Q: The target is a single-stranded DNA-binding protein from Chitinophagaceae: MSNVKNNVQLIGHMGADPEVRTLENGTKMTRIRLATTERYKNKQGVWQDETTWHNIVAWEGVAEKAEKFLKKGAHILLEGKLTSRHYTSPNNEKKFVYEVRATNFILLDKKEMEKSSTHNAVEKEEALPF

The starting binder is a nanobody: QVQLQESGGGLVQAGGSLRLSCAASGSVDNIDIMGWYRQAPGKEREFVATIPSDGYANYADSVKGRFTISRDNAKNTVYLQMNSLKPEDTAVYYCAVTIFLSEDYDDYKTYWGQGTQVTVSS

Predicted starting complex, target first:
């Protein structure tokens, strides 16, 4: 199911483990830090990387899936919608936050972003229910 | 300062329907999450349904397919349509709203209504 009027798709890598919270009313949420990296050639002909960090939030069932299956370095396709909210800061200023509300994600590759070192970690494989 | 006014509770026979409403008033600028919770005698309060401002509803397993939550953002009002009611749905139903006060979701306020009794007779 897709909403063609407001649909965001991102392919990238997790920069950290998801931050999971349960609010006092029992609502589960998580914050997802996802990096997308693109290469471009600068005016001097040298290849450069540009990394963009995305603010992503997931709620309830998607948050539970994220807690179970995502970790730092995971390579994912994330689908969601662009949302905005505002809040009033303690000094009475209205502030706006733009975020992606995750609706689904798919693990693409289990390669570790940090596995460039000579020290080995045993990677556990996880099956996703698709 | 947010005040919540619930309505729509009452007595109904099993298999029947009720519609709860909860209107928020006062110093309300933006309500991020609206929801319904319930507490049966001698039990802890439990989650029933929530709906964020973008309308993506969440339900407890025990009510999926029977209850429908909706909200009217212009009126700051949340509704709970309860169909196919069972005696185990008997409880005080509470409306609650959450307003986030920070970018990181780590500062928020939750306001609770006084509750409305729903009684389902067998």
């Amino acid at each position: 199911m897709s909403n063609v009027k407001n649909n965001v798709q991102l392919i990238g890598h997790m920069g950290a483990d998801p931050e999971v919270r349960t609010l006092e009313n029992g609502t589960k949420m998580t914050r997802i830090r996802l990096a997308t990296t693109e290469r471009y050639k600068n005016k001097q002909g040298v290849w450069q990387d540009e990394t963009t960090w995305h603010n992503i939030v997931a709620w309830e069932g998607v948050a539970e899936k994220a807690e179970k299956f995502l970790k730092k370095g995971a390579h994912i396709l994330l689908e969601g919608k662009l949302t905005s909210r505002h809040y009033t800061s303690p000094n009475n200023e209205k502030k706006f936050v733009y975020e992606v509300r995750a609706t689904n994600f798919i693990l693409l590759d289990k390669k570790e972003m940090e596995k460039s070192s000579t020290h080995n970690a045993v990677e556990k494989e996880e099956a996703l229910p698709f | 300062q947010v005040q919540l006014q619930e309505s729509g509770g009452g007595l109904v026979q099993a298999g029947g329907s009720l519609r709860l409403s909860c209107a928020a008033s006062g110093s309300v600028d933006n309500i991020d999450i609206m929801g319904w919770y319930r507490q049966a005698p001698g039990k802890e309060r439990e989650f029933v349904a929530t709906i964020p401002s973008d309308g993506y509803a969440n339900y407890a397993d025990s009510v999926k397919g029977r209850f429908t939550i909706s909200r009217d953002n212009a009126k700051n009002t949340v509704y709970l349509q309860m169909n196919s009611l069972k005696p185990e749905d008997t409880a005080v139903y509470y409306c609650a709203v959450t307003i986030f006060l920070s970018e990181d979701y780590d500062d928020y306020k939750t306001y609770w209504g006084q509750g409305t009794q729903v009684t389902v007779s067998s």

Where do they meet?

A: Mostly on the target's strands. In the binder's CDR3, Y105 lies against target M29, R31, V57, W59, R85 and E99, and F100 against L23 and W59. CDR1 reaches target H86 and K94, and CDR2 reaches E60 and R101. Numbering is sequential along each chain, not an antibody scheme. All structures and outcomes here are computed predictions, untested by experiment.

Q: With the binder mutation D104->E, is binding tightened or loosened?

A: Greatly loosened, by the prediction. D104 in CDR3 forms a salt bridge with target R31 and a backbone hydrogen bond with R21. Glutamate keeps the charge, so its extra length may be the trouble, but the variant has no reliable placement to confirm that.

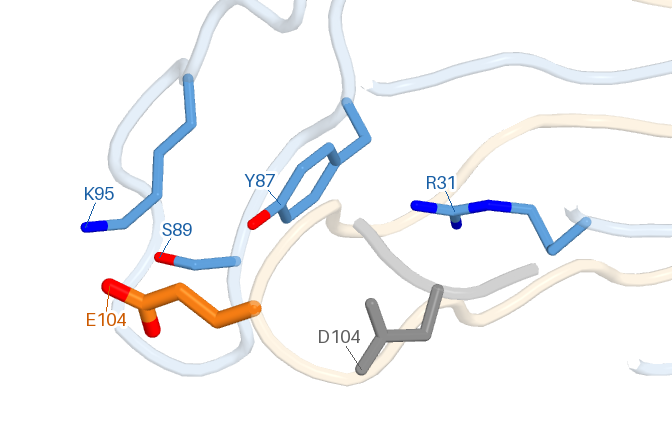
D104->E laid onto the earlier pose near target R31 and Y87, with the old side chain gray, the new orange and target residues blue. The close-ups each come from a single predicted structure, whose polar contacts are dashed; only those that persist from model to model count as bonds in the text.

Q: Suppose someone swaps in Y105->D and Y108->M. Is that an upgrade?

A: No, a large predicted downgrade. Y105 hydrogen-bonds to target R85 and E99, while Y108 rests against L23 and E24. With both rings gone, the binder's position becomes uncertain, and this trial cannot divide the blame.

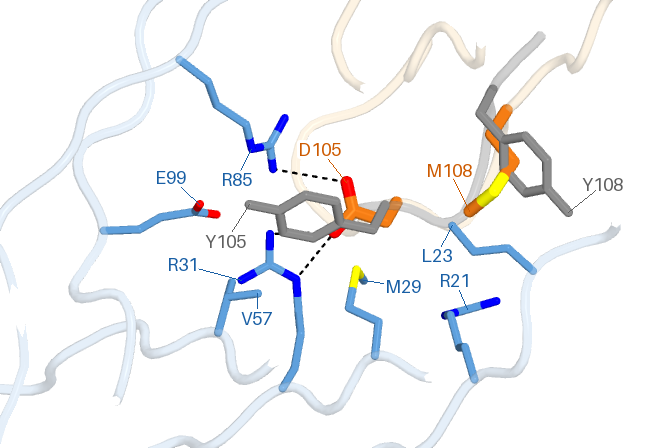
Y105->D and Y108->M among target L23, M29, R31, R85 and E99.

Q: Where does Y108->Q stand relative to the baseline, the best design so far?

A: Level in predicted binding. Glutamine keeps the contacts with target L23 and E24, including the hydrogen bond to the E24 backbone, so the ring seems dispensable. A tie leaves the baseline unchanged.

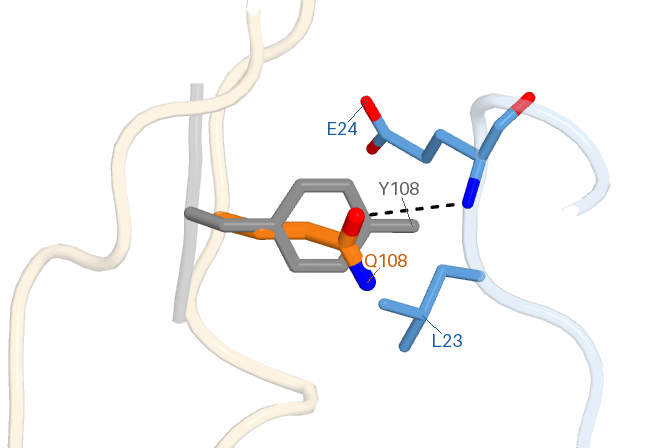
Y108->Q beside target L23 and E24.

Q: True or false: Y105->S makes a weaker binder.

A: True, it is predicted to be weaker. Serine retains only the contact with target M29, apparently too short to span the surface or reach R85 and E99 with its hydroxyl. Binder F100 also loses target L23.

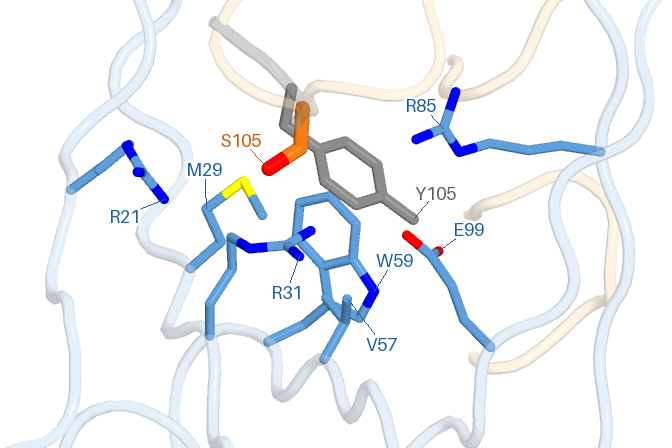
Y105->S with target M29, V57, W59, R85 and E99.

Q: Should P52->R be considered a downgrade?

A: No, a predicted upgrade, and it enters the baseline. Proline in CDR2 only grazes target R101, whereas arginine lies against W59. A longer side chain covering that broad ring plausibly helps, even though binder Y37 loses a hydrogen bond to target N25.

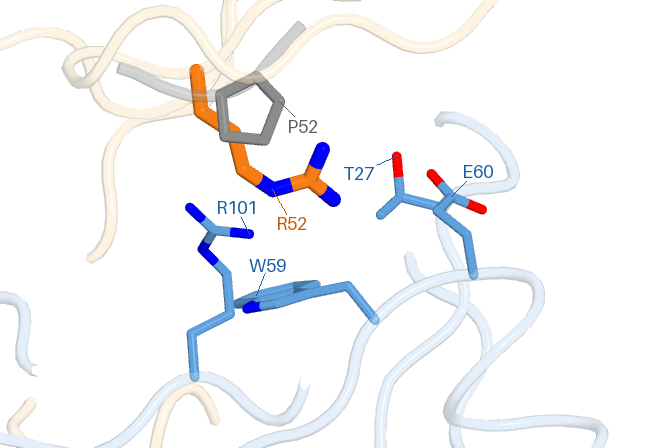
P52->R near target W59, E60 and R101.

Q: Does D104->T tighten or loosen binding?

A: Seemingly neither, as modelled. Threonine keeps the backbone hydrogen bond to target R21 and leans against R31. This baseline appears not to need a negative charge there.

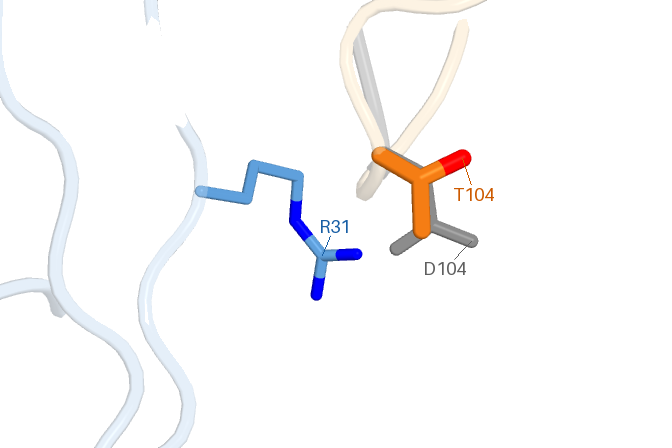
D104->T beside target R31.

Q: Would swapping in N30->L and Y105->E be an upgrade?

A: No, a steep computed downgrade. In the baseline, N30 touches target H86 and Y105 spans the patch around V57 and W59; the variant cannot be placed with confidence. An acid near target E99 could be unfavorable, as with Y105->D, but neither acid is tested alone.

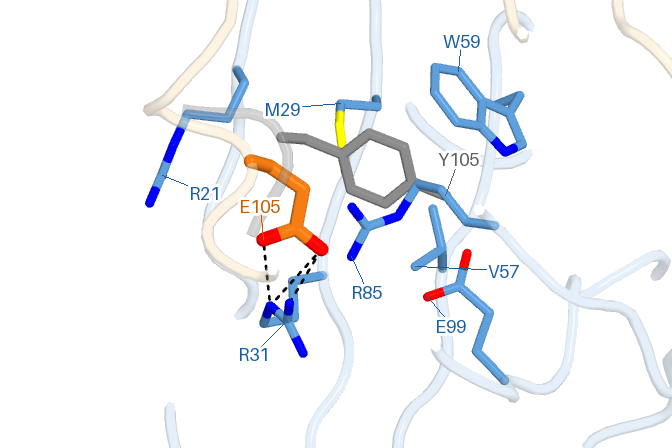
Y105->E among target R31, V57, W59, R85 and E99.

Q: Where does D104->T with Y108->E stand against the baseline?

A: Level with it, in the predictions. E108 adds a salt bridge to target R21 but sits near the negative E24, so attraction and repulsion may offset each other. T104 touches target R31, and its backbone bond to R21 is absent.

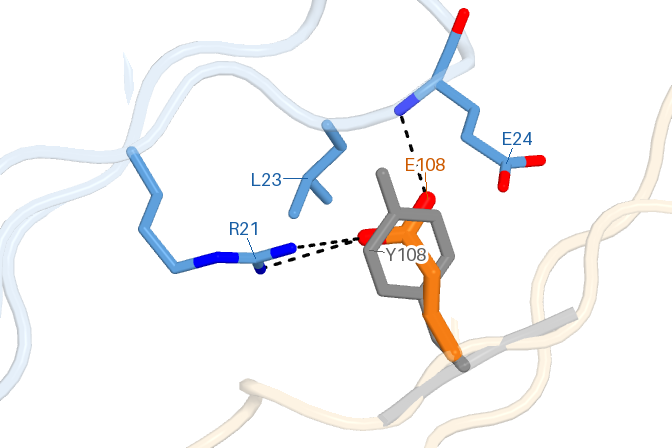
Y108->E with target R21, L23 and E24.

Q: True or false: R52->Y, D106->Q and Y108->E together weaken binding.

A: False, predicted binding strengthens, and all three carry forward. Y52 keeps target W59, adds contact with R101 and hydrogen-bonds to E60. Position 106 stays at the fringe, and E108 again pairs with target R21. Since E108 was part of a tie earlier, Y52 is a tempting explanation, but no variant isolates it.

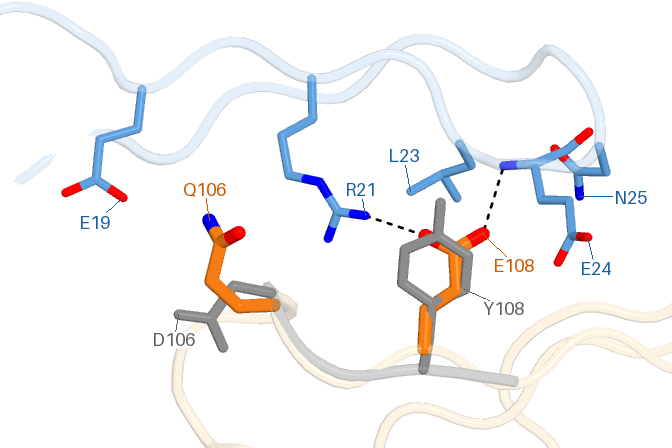
Y108->E and D106->Q near target E19, R21, L23 and E24.

Q: Does Y56->D count as a downgrade?

A: No, essentially a lateral move in modelled binding. The CDR2 tyrosine rests against target R101, while aspartate forms salt bridges with K81 and R101. Charge pairs must pay for shedding water, which may limit the gain, and binder N58 loses its hydrogen bond to target E60.

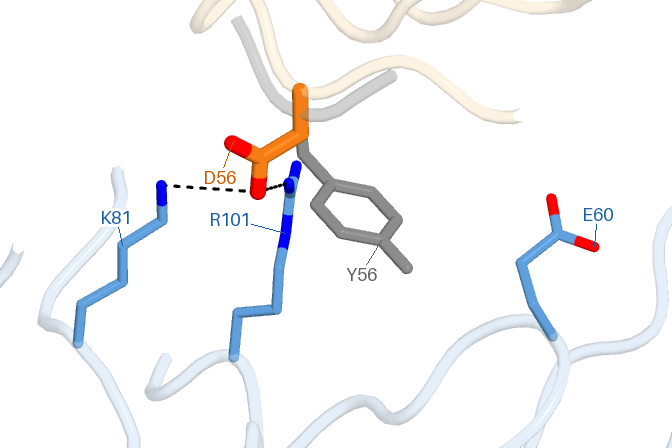
Y56->D with target E60, K81 and R101.

Q: With I33->Y and Y52->L, is binding tightened or loosened?

A: Loosened, by the look of the prediction. Y33 keeps isoleucine's contact with target W59 and adds hydrogen bonds to T27 and E60. L52 also keeps W59 but gives up R101 and E60. Either mutation could be responsible; new hydrogen bonds do not guarantee a gain.

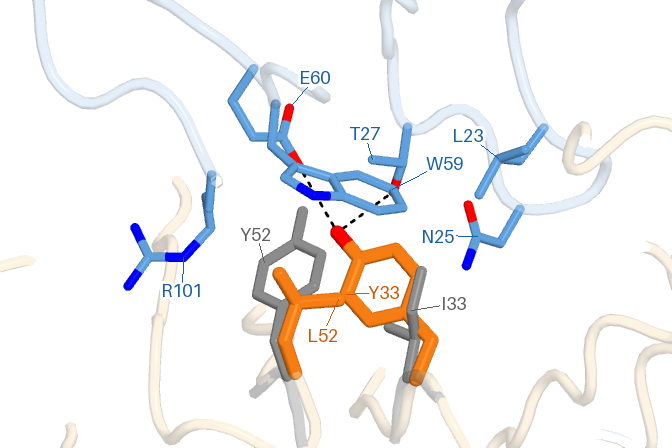
I33->Y and Y52->L around target T27, W59, E60 and R101.

Q: Suppose D29->E goes in. Is that an upgrade?

A: No, more of a wash in computed binding. D29 in CDR1 hydrogen-bonds to target T88 and forms a salt bridge with K94, while the longer glutamate only brushes them. Those interactions therefore seem to contribute little.

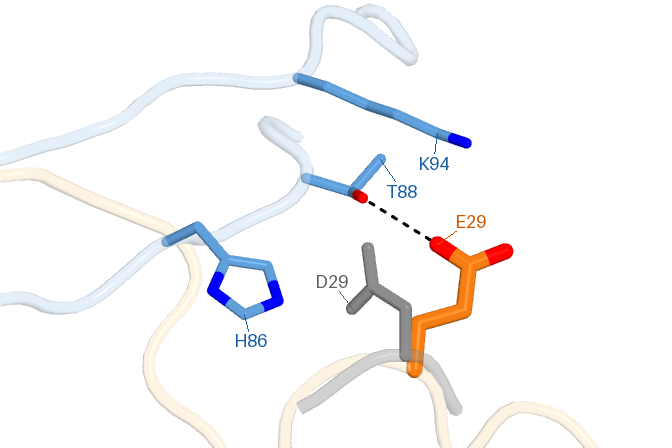
D29->E near target H86, T88 and K94.

Q: Where does the variant with S102->G and D104->T stand?

A: Behind the baseline in predicted binding. Position 102 keeps its backbone hydrogen bond to target R85, and 104 remains marginal, though binder E103 loses target V97. The contacts explain little. As D104->T was tolerated on an earlier baseline, glycine's flexibility is a possible cause.

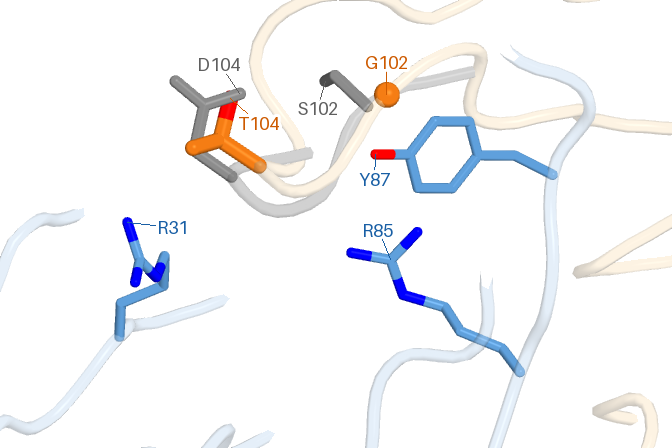
S102->G and D104->T beside target R31, R85 and Y87.

Q: True or false: D29->S with D104->S makes a weaker binder.

A: True, as modelled. S29 loses the bonds to target T88 and K94, and position 104 still only skims R31 and R85. D29->E loses those same bonds without penalty, so the contacts leave this drop unexplained.

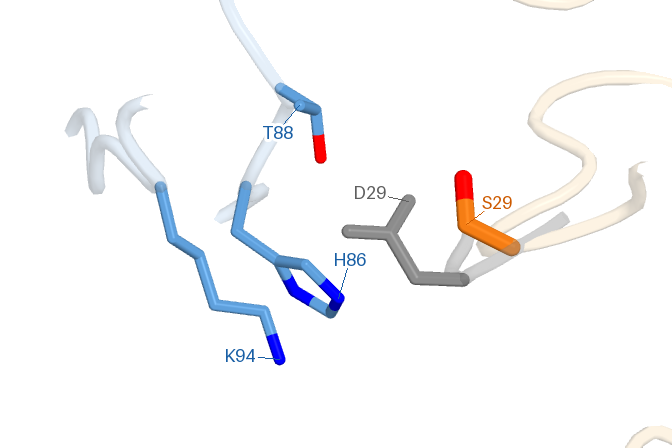
D29->S near target H86, T88 and K94.

Q: Should Y52->H with A57->T be considered a downgrade?

A: No, a predicted upgrade, and both join the baseline. Histidine keeps target W59 but lets go of R101 and E60, while position 57 has no lasting target contact before or after. Binder Y56 now reaches target W59 and E60, and binder D54 reaches T83. The pair may let CDR2 settle more snugly, though their shares cannot be separated.

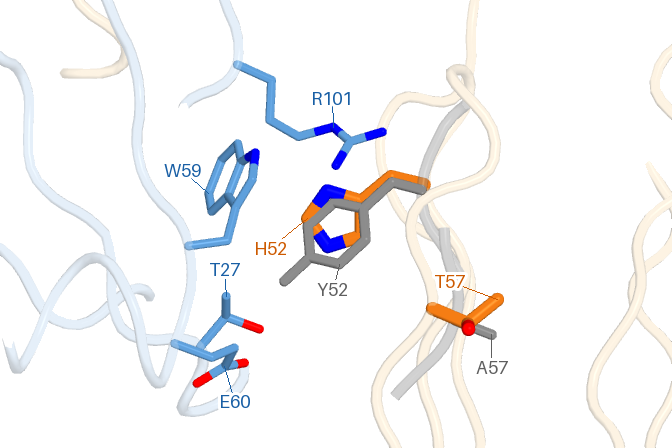
Y52->H and A57->T with target T27, W59, E60 and R101.

Q: Do E103->I and Y105->G tighten or loosen binding?

A: Seemingly neither, by the prediction. I103 keeps glutamate's contacts with target Y87 and V97, but glycine surrenders nearly everything Y105 does. New backbone hydrogen bonds, from binder L101 to target Y87 and binder D104 to target R31, suggest that the loop compensates. Isoleucine's nonpolar surface might help too. Y105 thus looks replaceable in this setting.

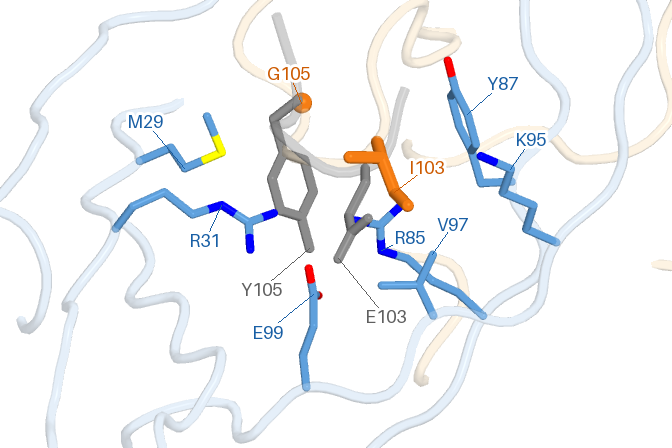
Y105->G and E103->I among target M29, R31, R85, Y87 and V97.

Q: Suppose someone swaps in D54->N, Y56->I and E103->V. An upgrade?

A: No, a large predicted downgrade. The mutations remove the D54 charge that pairs with target R101, the Y56 ring against W59, E60 and R101, and the E103 side chain against Y87 and V97. Disrupting CDR2 around R101 is a plausible cause, but there is no dependable pose, and no mutation is isolated.

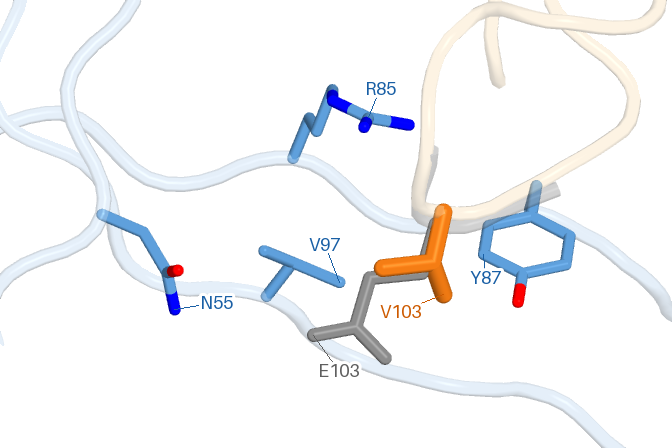
E103->V near target N55, R85, Y87 and V97.

Q: Which design is best overall?

A: The one carrying P52->H, A57->T, D106->Q and Y108->E, which has a confidently modelled interface and is predicted to bind far better than the start: QVQLQESGGGLVQAGGSLRLSCAASGSVDNIDIMGWYRQAPGKEREFVATIHSDGYTNYADSVKGRFTISRDNAKNTVYLQMNSLKPEDTAVYYCAVTIFLSEDYQDEKTYWGQGTQVTVSS

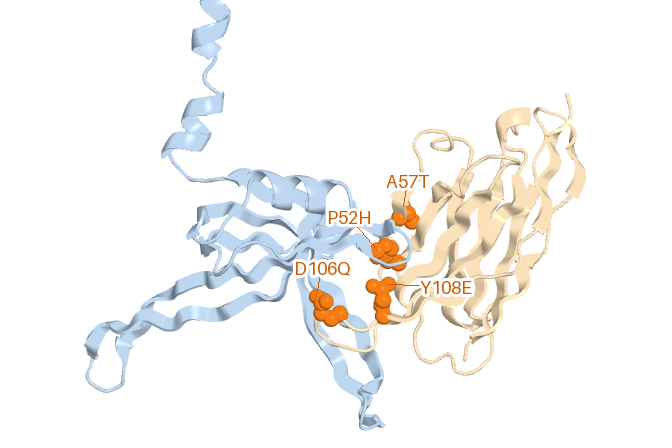
The final complex, with the target pale blue, the binder pale orange and side chains that differ from the start as orange spheres.

Q: What does this target want from a binder?

A: The predictions favor covering target W59 and R101 from CDR2. Every gain includes a change at binder position 52 that makes or keeps contact with W59, although the leucine variant shows that this contact is no guarantee. The favored arrangement combines the compact H52 ring, an acidic D54 facing target R101, and Y56 across target W59 and E60.

In CDR3, they favor aromatic F100 and Y105 over the patch around target L23, M29 and W59, with backbone hydrogen bonds from binder S102 and E103 to target R85. Binder position 108 accepts tyrosine, glutamine or glutamate, each touching target L23 and bonding to the E24 backbone.

They disfavor serine at binder position 105 and glutamate at 104. Acids at 105, glycine at 102 and replacing D54, Y56 and E103 together also look risky, though that evidence comes from combined mutations. Extra salt bridges alone bring no clear predicted gain; how the whole loop fits seems to matter more.